# Designing a nanobody against a DUF1667 domain-containing protein

Target, a DUF1667 domain-containing protein from Bacillota: MRELTCIRCPMGCVMSIEEKDGQFIVTGNTCPRGREYAVSEMTNPVRTFSVAVRVKGGDRGAVAVRVDGAVNKKYILPVADFARHMTLTAPVKEGQIIAENVLGSGANLIATAAVNGVER

Starting nanobody, numbered sequentially along the chain: QVQLVESGGGLVQAGGSLRLSCTASGYTGSFLAMAWYRQAPGKERELVAAIYEDGSTMYADSVKGRFTISRDNTKNTVSLQMDSLKPEDTAVYYCNAFGRRGSGGGYEQFWGQGTQVTVSS

The two are predicted to dock like this:
Amino acid sequence: MRELTCIRCPMGCVMSIEEKDGQFIVTGNTCPRGREYAVSEMTNPVRTFSVAVRVKGGDRGAVAVRVDGAVNKKYILPVADFARHMTLTAPVKEGQIIAENVLGSGANLIATAAVNGVER
Amino acid sequence: QVQLVESGGGLVQAGGSLRLSCTASGYTGSFLAMAWYRQAPGKERELVAAIYEDGSTMYADSVKGRFTISRDNTKNTVSLQMDSLKPEDTAVYYCNAFGRRGSGGGYEQFWGQGTQVTVSS
């Protein structure tokens, strides 16, 4: 048995979910979206997110990068940690693919803004 | 041309051990990360373990405590010590590395050809 707080509306229902005989039993939800959310979290929890990546030789020292699609929640911290080990060299273009299919997540990391190069 | 070559695969009894090794050649510098993936018949390739240039590591839950990844940055070599092997570990194991592109920024992946690991009951 697991407890979840629904994030689909301002109500914030606290739900209980358990698996019994291959079916999910959800209680505490006020609406069908709460049940839908709870089952999704138990079977294939996916998220989008962004992280900062260091940039060398640019007009700023970092750029936000994001995954280009939702990834299983288990990849959030590993991909963020992967990005923290990266250093890009300016120039960086908005939309540039920084790395493909990072850690087998199924998502690419893409730059959300440009970083122009500077003379050294 | 960057080339990753795996070795150490084979047939082993359940409960046994194998050590995989992979050496990259033709790459200037050090890889951001080196990793092992595996693919069983009819399944998608999955990450087994990764190790960063600074030595920090990551493991799939299914192998944690049984497998140990290590690397030698001076030779661009990554190894996977696999202990307490189970039939479920049977797969082709692929060496992987993430390296900085030569210019333009960003990173690219390199793959080995794979080595078979078979764990019998």

All structures and binding outcomes here are computed predictions rather than measurements.

## Round 1

The binder takes histidine in place of Leu32 (CDR1), arginine in place of Tyr52 (CDR2) and phenylalanine in place of Tyr107 (CDR3). Under this variant, interaction with the target is predicted to be strongly disfavoured.

In the starting design, our baseline, Leu32 and Tyr52 rest against the target's helical Phe82 and His85. Tyr107 lies against target Met86 and hydrogen-bonds to the backbone of Thr87 and Ile98. The variant cannot be placed reliably, so no individual change can be blamed.

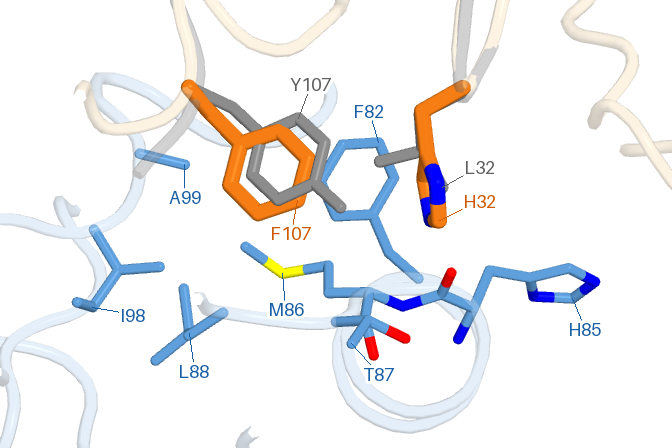
Phenylalanine for Tyr107 and histidine for Leu32, overlaid on the earlier pose near target Phe82, His85 and Met86, with old side chains gray, new ones orange and target residues blue. The close-ups each come from a single predicted structure, whose polar contacts are dashed; the description keeps to bonds found in a majority of the models.

## Round 2

CDR3 takes valine in place of Phe98. According to the prediction, this makes the binder better at holding the target.

Both side chains are hydrophobic and both touch target Phe82, so the contacts do not explain the gain. Val98 joins the baseline.

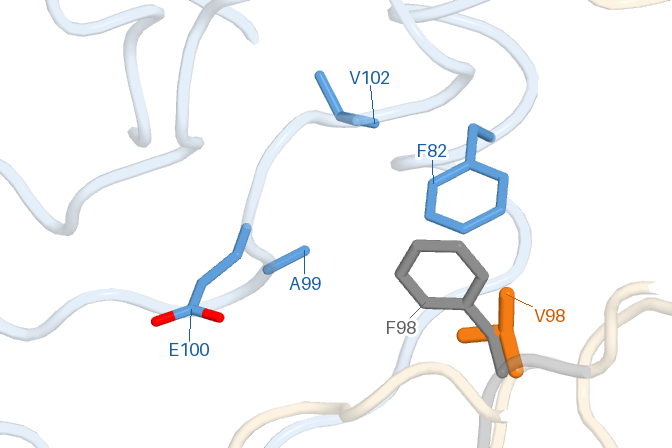
Valine in place of Phe98, with target Phe82, Ala99 and Val102.

## Round 3

Next comes serine in place of Arg101, in CDR3. The modelled interaction loses much strength against the baseline.

Arginine hydrogen-bonds to the backbone of target Ile97, whereas serine makes no lasting contact. Binder Tyr52 gains a bond to target Asp81. Losing arginine's reach or charge may matter, but the contacts hardly explain so large a drop. Arg101 stays.

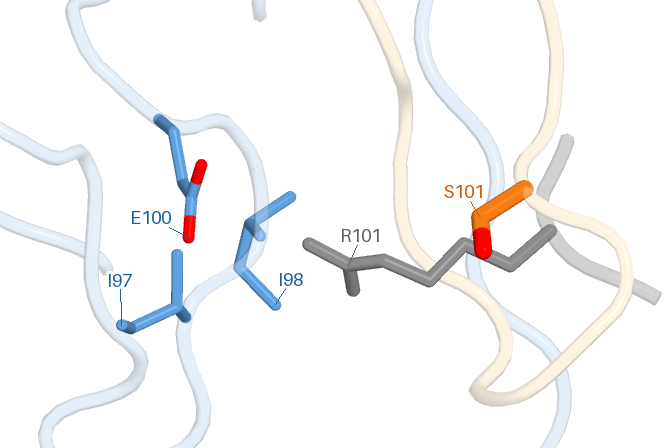
Serine in place of Arg101, with target Ile97, Ile98 and Glu100.

## Round 4

CDR3 receives serine in place of Gly105. According to the prediction, this variant binds better than the baseline.

Glycine only grazes target Gln96. Serine hydrogen-bonds to the backbone of target Thr89, and its own backbone takes over the Gln96 bond from binder Gly104. A small hydroxyl suits exposed loop backbone, which plausibly explains the gain. Ser105 is carried forward.

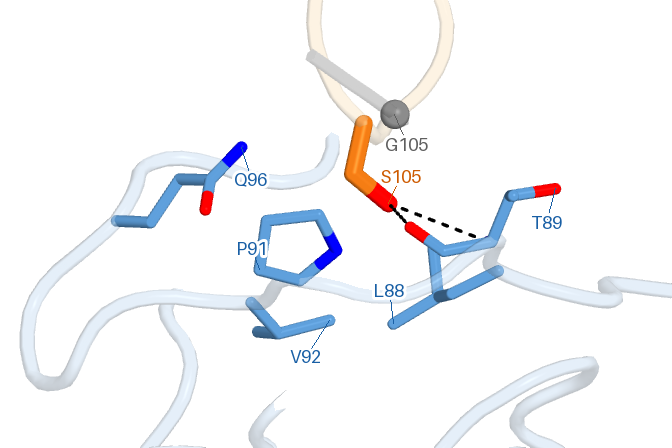
Serine in place of Gly105, with target Thr89 and Gln96.

## Round 5

Phenylalanine in place of Tyr107 is now tried alone. Interaction with the target is predicted to be heavily disfavoured.

The change removes only the hydroxyl that bonds to the backbone of target Thr87, yet no dependable binding arrangement emerges. We can infer that the ring alone is insufficient here. Tyr107 remains.

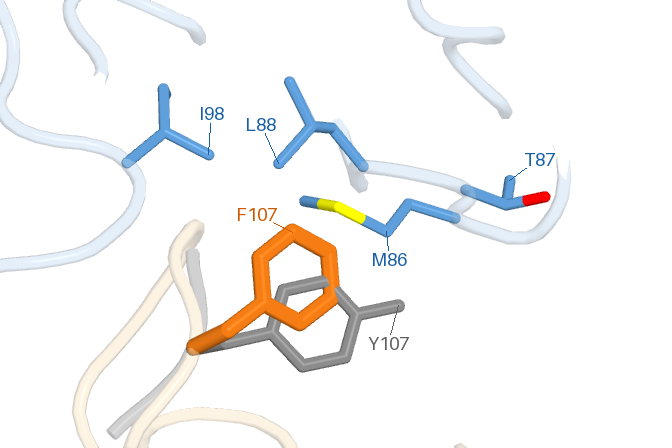
Phenylalanine in place of Tyr107, with target Met86, Thr87 and Ile98.

## Round 6

CDR3 takes histidine in place of Arg100, leucine in place of Ser105 and arginine in place of Gln109. According to the prediction, these make the binder far worse at holding the target.

The original side chains hydrogen-bond to the target backbone at Thr87, Thr89 and Glu100, respectively. Disturbing them together may unseat CDR3, but the variant's placement is too uncertain to tell. The baseline stands.

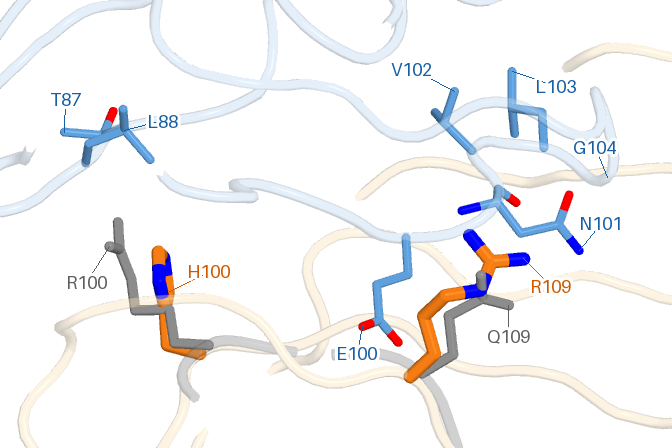
Arginine for Gln109 and histidine for Arg100, overlaid on the earlier pose near target Thr87 and Glu100.

## Round 7

The change is leucine in place of Gly106, in CDR3. The computed interaction is much weaker than the baseline's.

Glycine brushes target Leu88 and Ile98. Leucine settles against Ile97 and Ile98, and binder Arg100 and Ser105 gain contacts. Farther away, however, binder Leu47 and Met58 lose target Leu103, and framework Tyr37 loses its bond to target Gly104. Added bulk may shift the whole binder, outweighing the local gains. Gly106 stays.

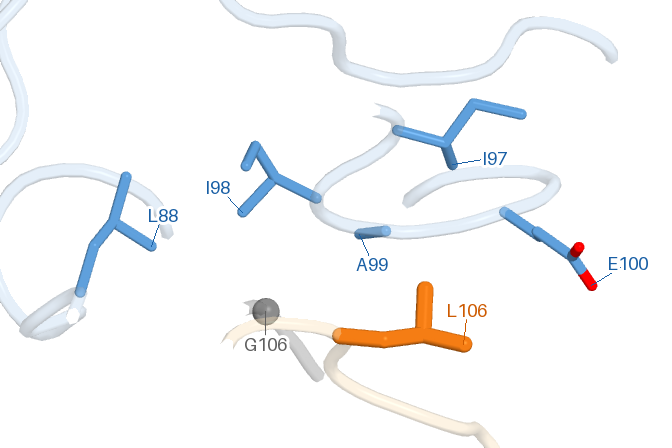
Leucine in place of Gly106, with target Leu88, Ile97 and Ile98.

## Round 8

The binder takes leucine in place of Ala33 (CDR1) and tryptophan in place of Val98 (CDR3). This variant is predicted to bind better than the baseline.

Alanine makes no persistent contact, while leucine reaches target Phe82. Tryptophan keeps valine's contact with Phe82 and extends to target Ala99 and Val102. Binder Tyr52 gains contact with target Asp81, although Tyr37, Leu47 and Ser56 lose interactions. Fuller coverage of this hydrophobic patch probably helps, though neither change can be credited alone. Both are kept.

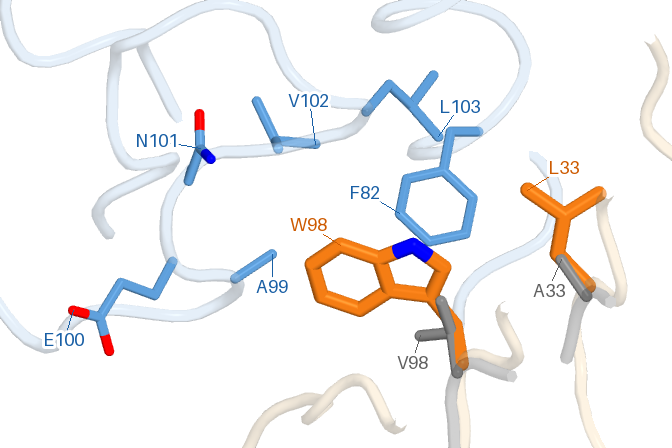
Tryptophan for Val98 and leucine for Ala33, with target Phe82, Ala99 and Val102.

## Round 9

CDR2 takes tyrosine in place of Met58, while CDR3 takes lysine in place of Arg101 and asparagine in place of Ser103. Under this variant, the predicted interaction is favoured.

Tyrosine, like methionine, rests on target Pro78. Lysine gives up the Ile97 bond, so that bond appears dispensable here. Asparagine skims target Thr89, where serine had no regular partner. Binder Arg100 and Gly104 now hydrogen-bond to Thr89, and Ser56 regains target His85, while Ser105 loses its bond to Thr89 and Tyr52 its bond to Asp81. The rearrangement around Thr89 may drive the gain. All three changes enter the baseline.

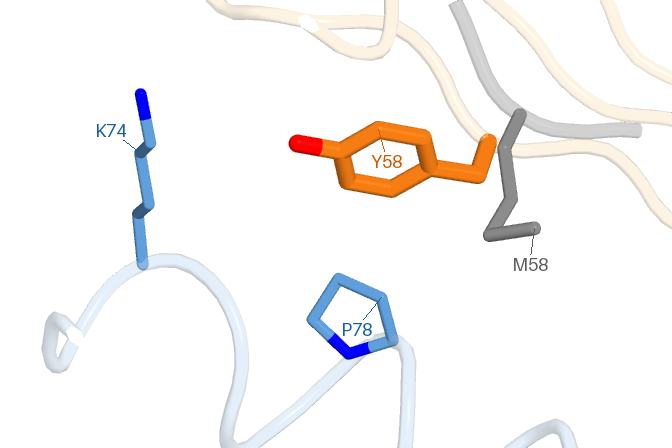
Tyrosine in place of Met58, with target Lys74 and Pro78.

## Round 10

We have glutamine in place of Leu33 and isoleucine in place of Gly106. According to the prediction, the pair makes the binder worse at holding the target.

Glutamine still meets target Phe82, but brings a polar amide to a hydrophobic ring. Isoleucine, like glycine, touches the target only lightly. Binder Gly104 loses its backbone bond to target Thr89, which Asn103 and Ser105 engage instead. Either change could be responsible, and neither is kept.

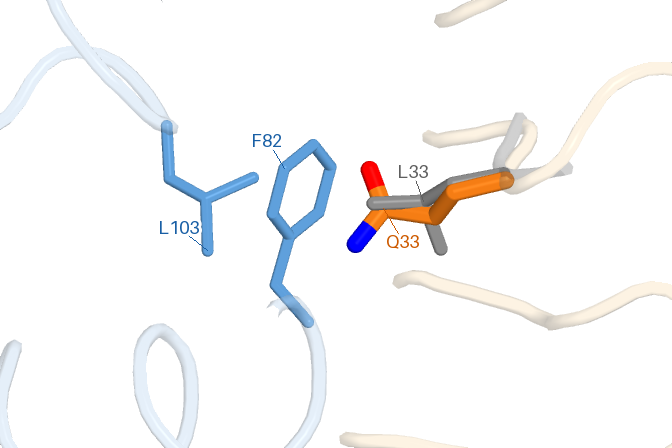
Glutamine in place of Leu33, with target Phe82 and Leu103.

## Round 11

This round puts tyrosine in place of Leu32, histidine in place of Tyr107 and threonine in place of Gln109. The modelled interaction falls far below the baseline in strength.

Tyr32 keeps leucine's contacts and adds bonds to the backbone of target Phe82 and Met86. His107 trades Met86 and Thr87 for Phe82 while still holding Ile98, and the shorter Thr109 loses target Glu100. Binder Arg100 and Gly104 also release the target's Thr87–Thr89 stretch, a likely source of the damage. The baseline is unchanged.

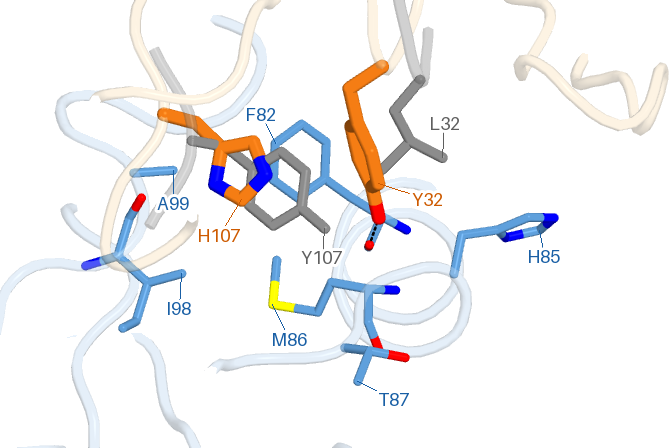
Histidine for Tyr107 and tyrosine for Leu32, with target Phe82, His85, Met86 and Thr87.

## Round 12

The changes are arginine in place of Leu33, tryptophan in place of Tyr52 and phenylalanine in place of Trp98. According to the prediction, this variant binds far worse than the baseline.

Arg33 puts a charged side chain against target Phe82. Trp52 keeps tyrosine's packing but loses its bond to the Phe82 backbone. Phe98 touches target Phe82 and Met86 but abandons Ala99, Val102 and Leu103. Binder Tyr37 also loses Leu103, and Asp54 loses His85. Poorer hydrophobic coverage is one plausible cause. None is retained.

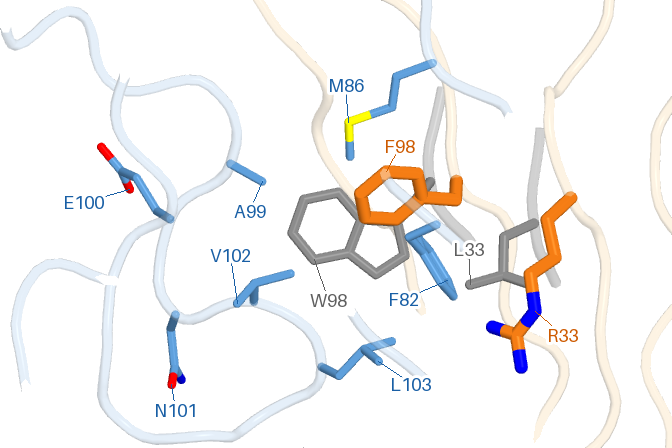
Phenylalanine for Trp98 and arginine for Leu33, with target Phe82, Ala99, Val102 and Leu103.

## Round 13

The binder takes aspartate in place of Leu32 and arginine in place of Ser105. Interaction with the target is predicted to be essentially unaffected.

Aspartate gives up leucine's contacts with target Phe82, His85 and Met86. Arginine keeps the backbone bond to target Gln96 and lies along Pro91 and Gln96, while binder Tyr107 gains Phe82. Gains may offset losses, or both positions may be tolerant. The baseline stands.

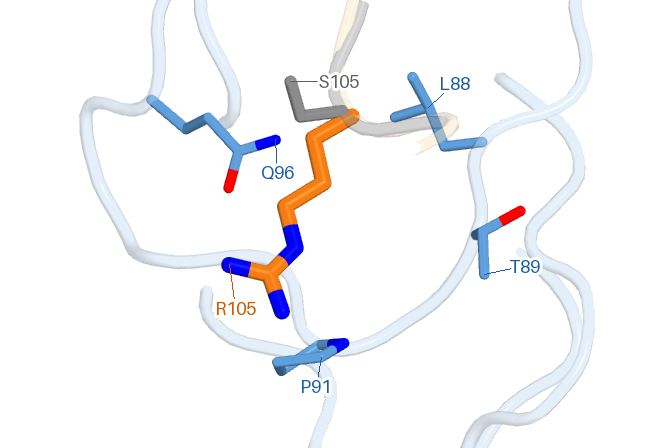
Arginine in place of Ser105, with target Pro91 and Gln96.

## Round 14

CDR3 takes lysine in place of Gln109. According to the prediction, this leaves the binder about as good at holding the target.

Both side chains hydrogen-bond to the backbone of target Glu100, suggesting that a long donor suffices and charge adds little. Gln109 stays.

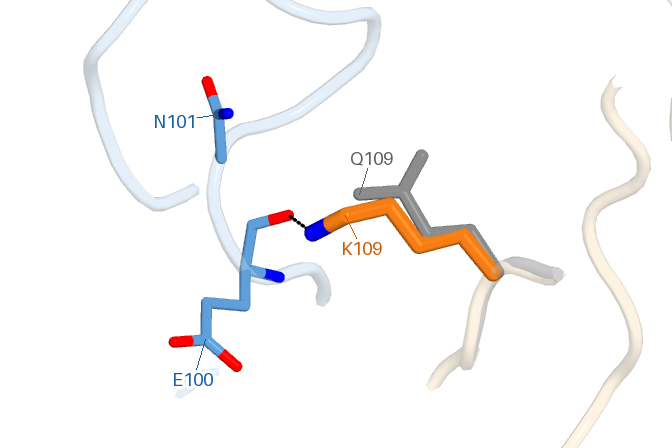
Lysine in place of Gln109, with target Glu100 and Asn101.

## Round 15

The change is arginine in place of Tyr107. The computed interaction loses a great deal of strength against the baseline.

Arginine reproduces tyrosine's contacts with target Met86, Thr87 and Ile98. Yet binder Arg100 loses Thr87 and Thr89, and Gly104 loses Thr89, even as Ser105 gains contacts nearby. Tyrosine's rigid ring and hydroxyl together may position the surrounding loop, so matching its direct contacts seems insufficient. Tyr107 is retained.

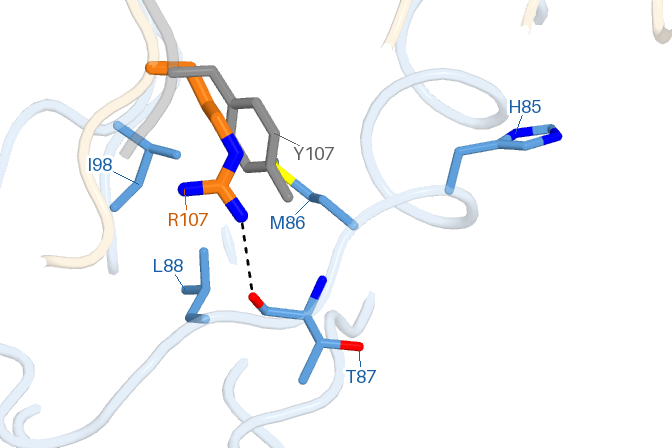
Arginine in place of Tyr107, with target Met86, Thr87 and Ile98.

## What this target wants

The best design comes from round 9 and differs from the start at Leu33, Tyr58, Trp98, Lys101, Asn103 and Ser105. It is predicted to bind far better, through a confidently modelled interface.

Final sequence: QVQLVESGGGLVQAGGSLRLSCTASGYTGSFLLMAWYRQAPGKERELVAAIYEDGSTYYADSVKGRFTISRDNTKNTVSLQMDSLKPEDTAVYYCNAWGRKGNGSGYEQFWGQGTQVTVSS

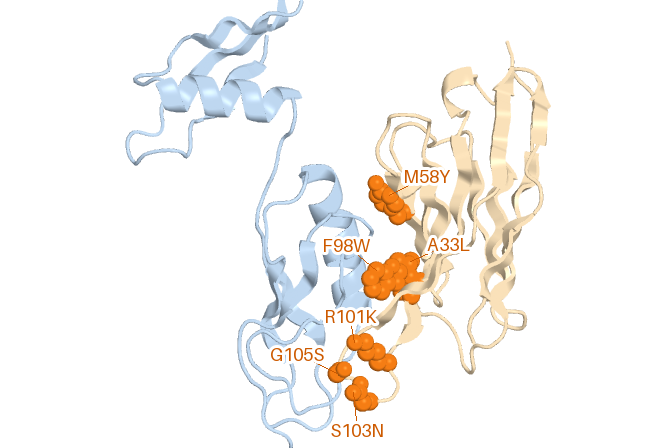
The final complex, with the target pale blue, the binder pale orange and side chains that differ from the start as orange spheres.

The predictions favour hydrophobic cover around target Phe82, supplied by binder Leu32, Leu33, Tyr52 and Trp98, with the tryptophan extending to target Ala99, Val102 and Leu103. Around this patch, binder Tyr37 holds Leu103, Tyr58 rests on Pro78, and the short polar Asp54 and Ser56 bond to His85.

Along the target's loops, they favour hydrogen bonds, mostly to backbone. Binder Tyr107 has the strongest support, alongside Arg100 and Gly104 at target Thr87 and Thr89, Ser105 at Gln96, and glutamine or lysine at binder position 109 facing Glu100.

In the binder, the predictions argue against replacing Tyr107, adding bulk at Gly106 or shortening position 101 to serine. Polar residues at position 33 also look unpromising, though they appear only in combinations. New local contacts tend not to pay when neighbouring residues lose their hold on the target.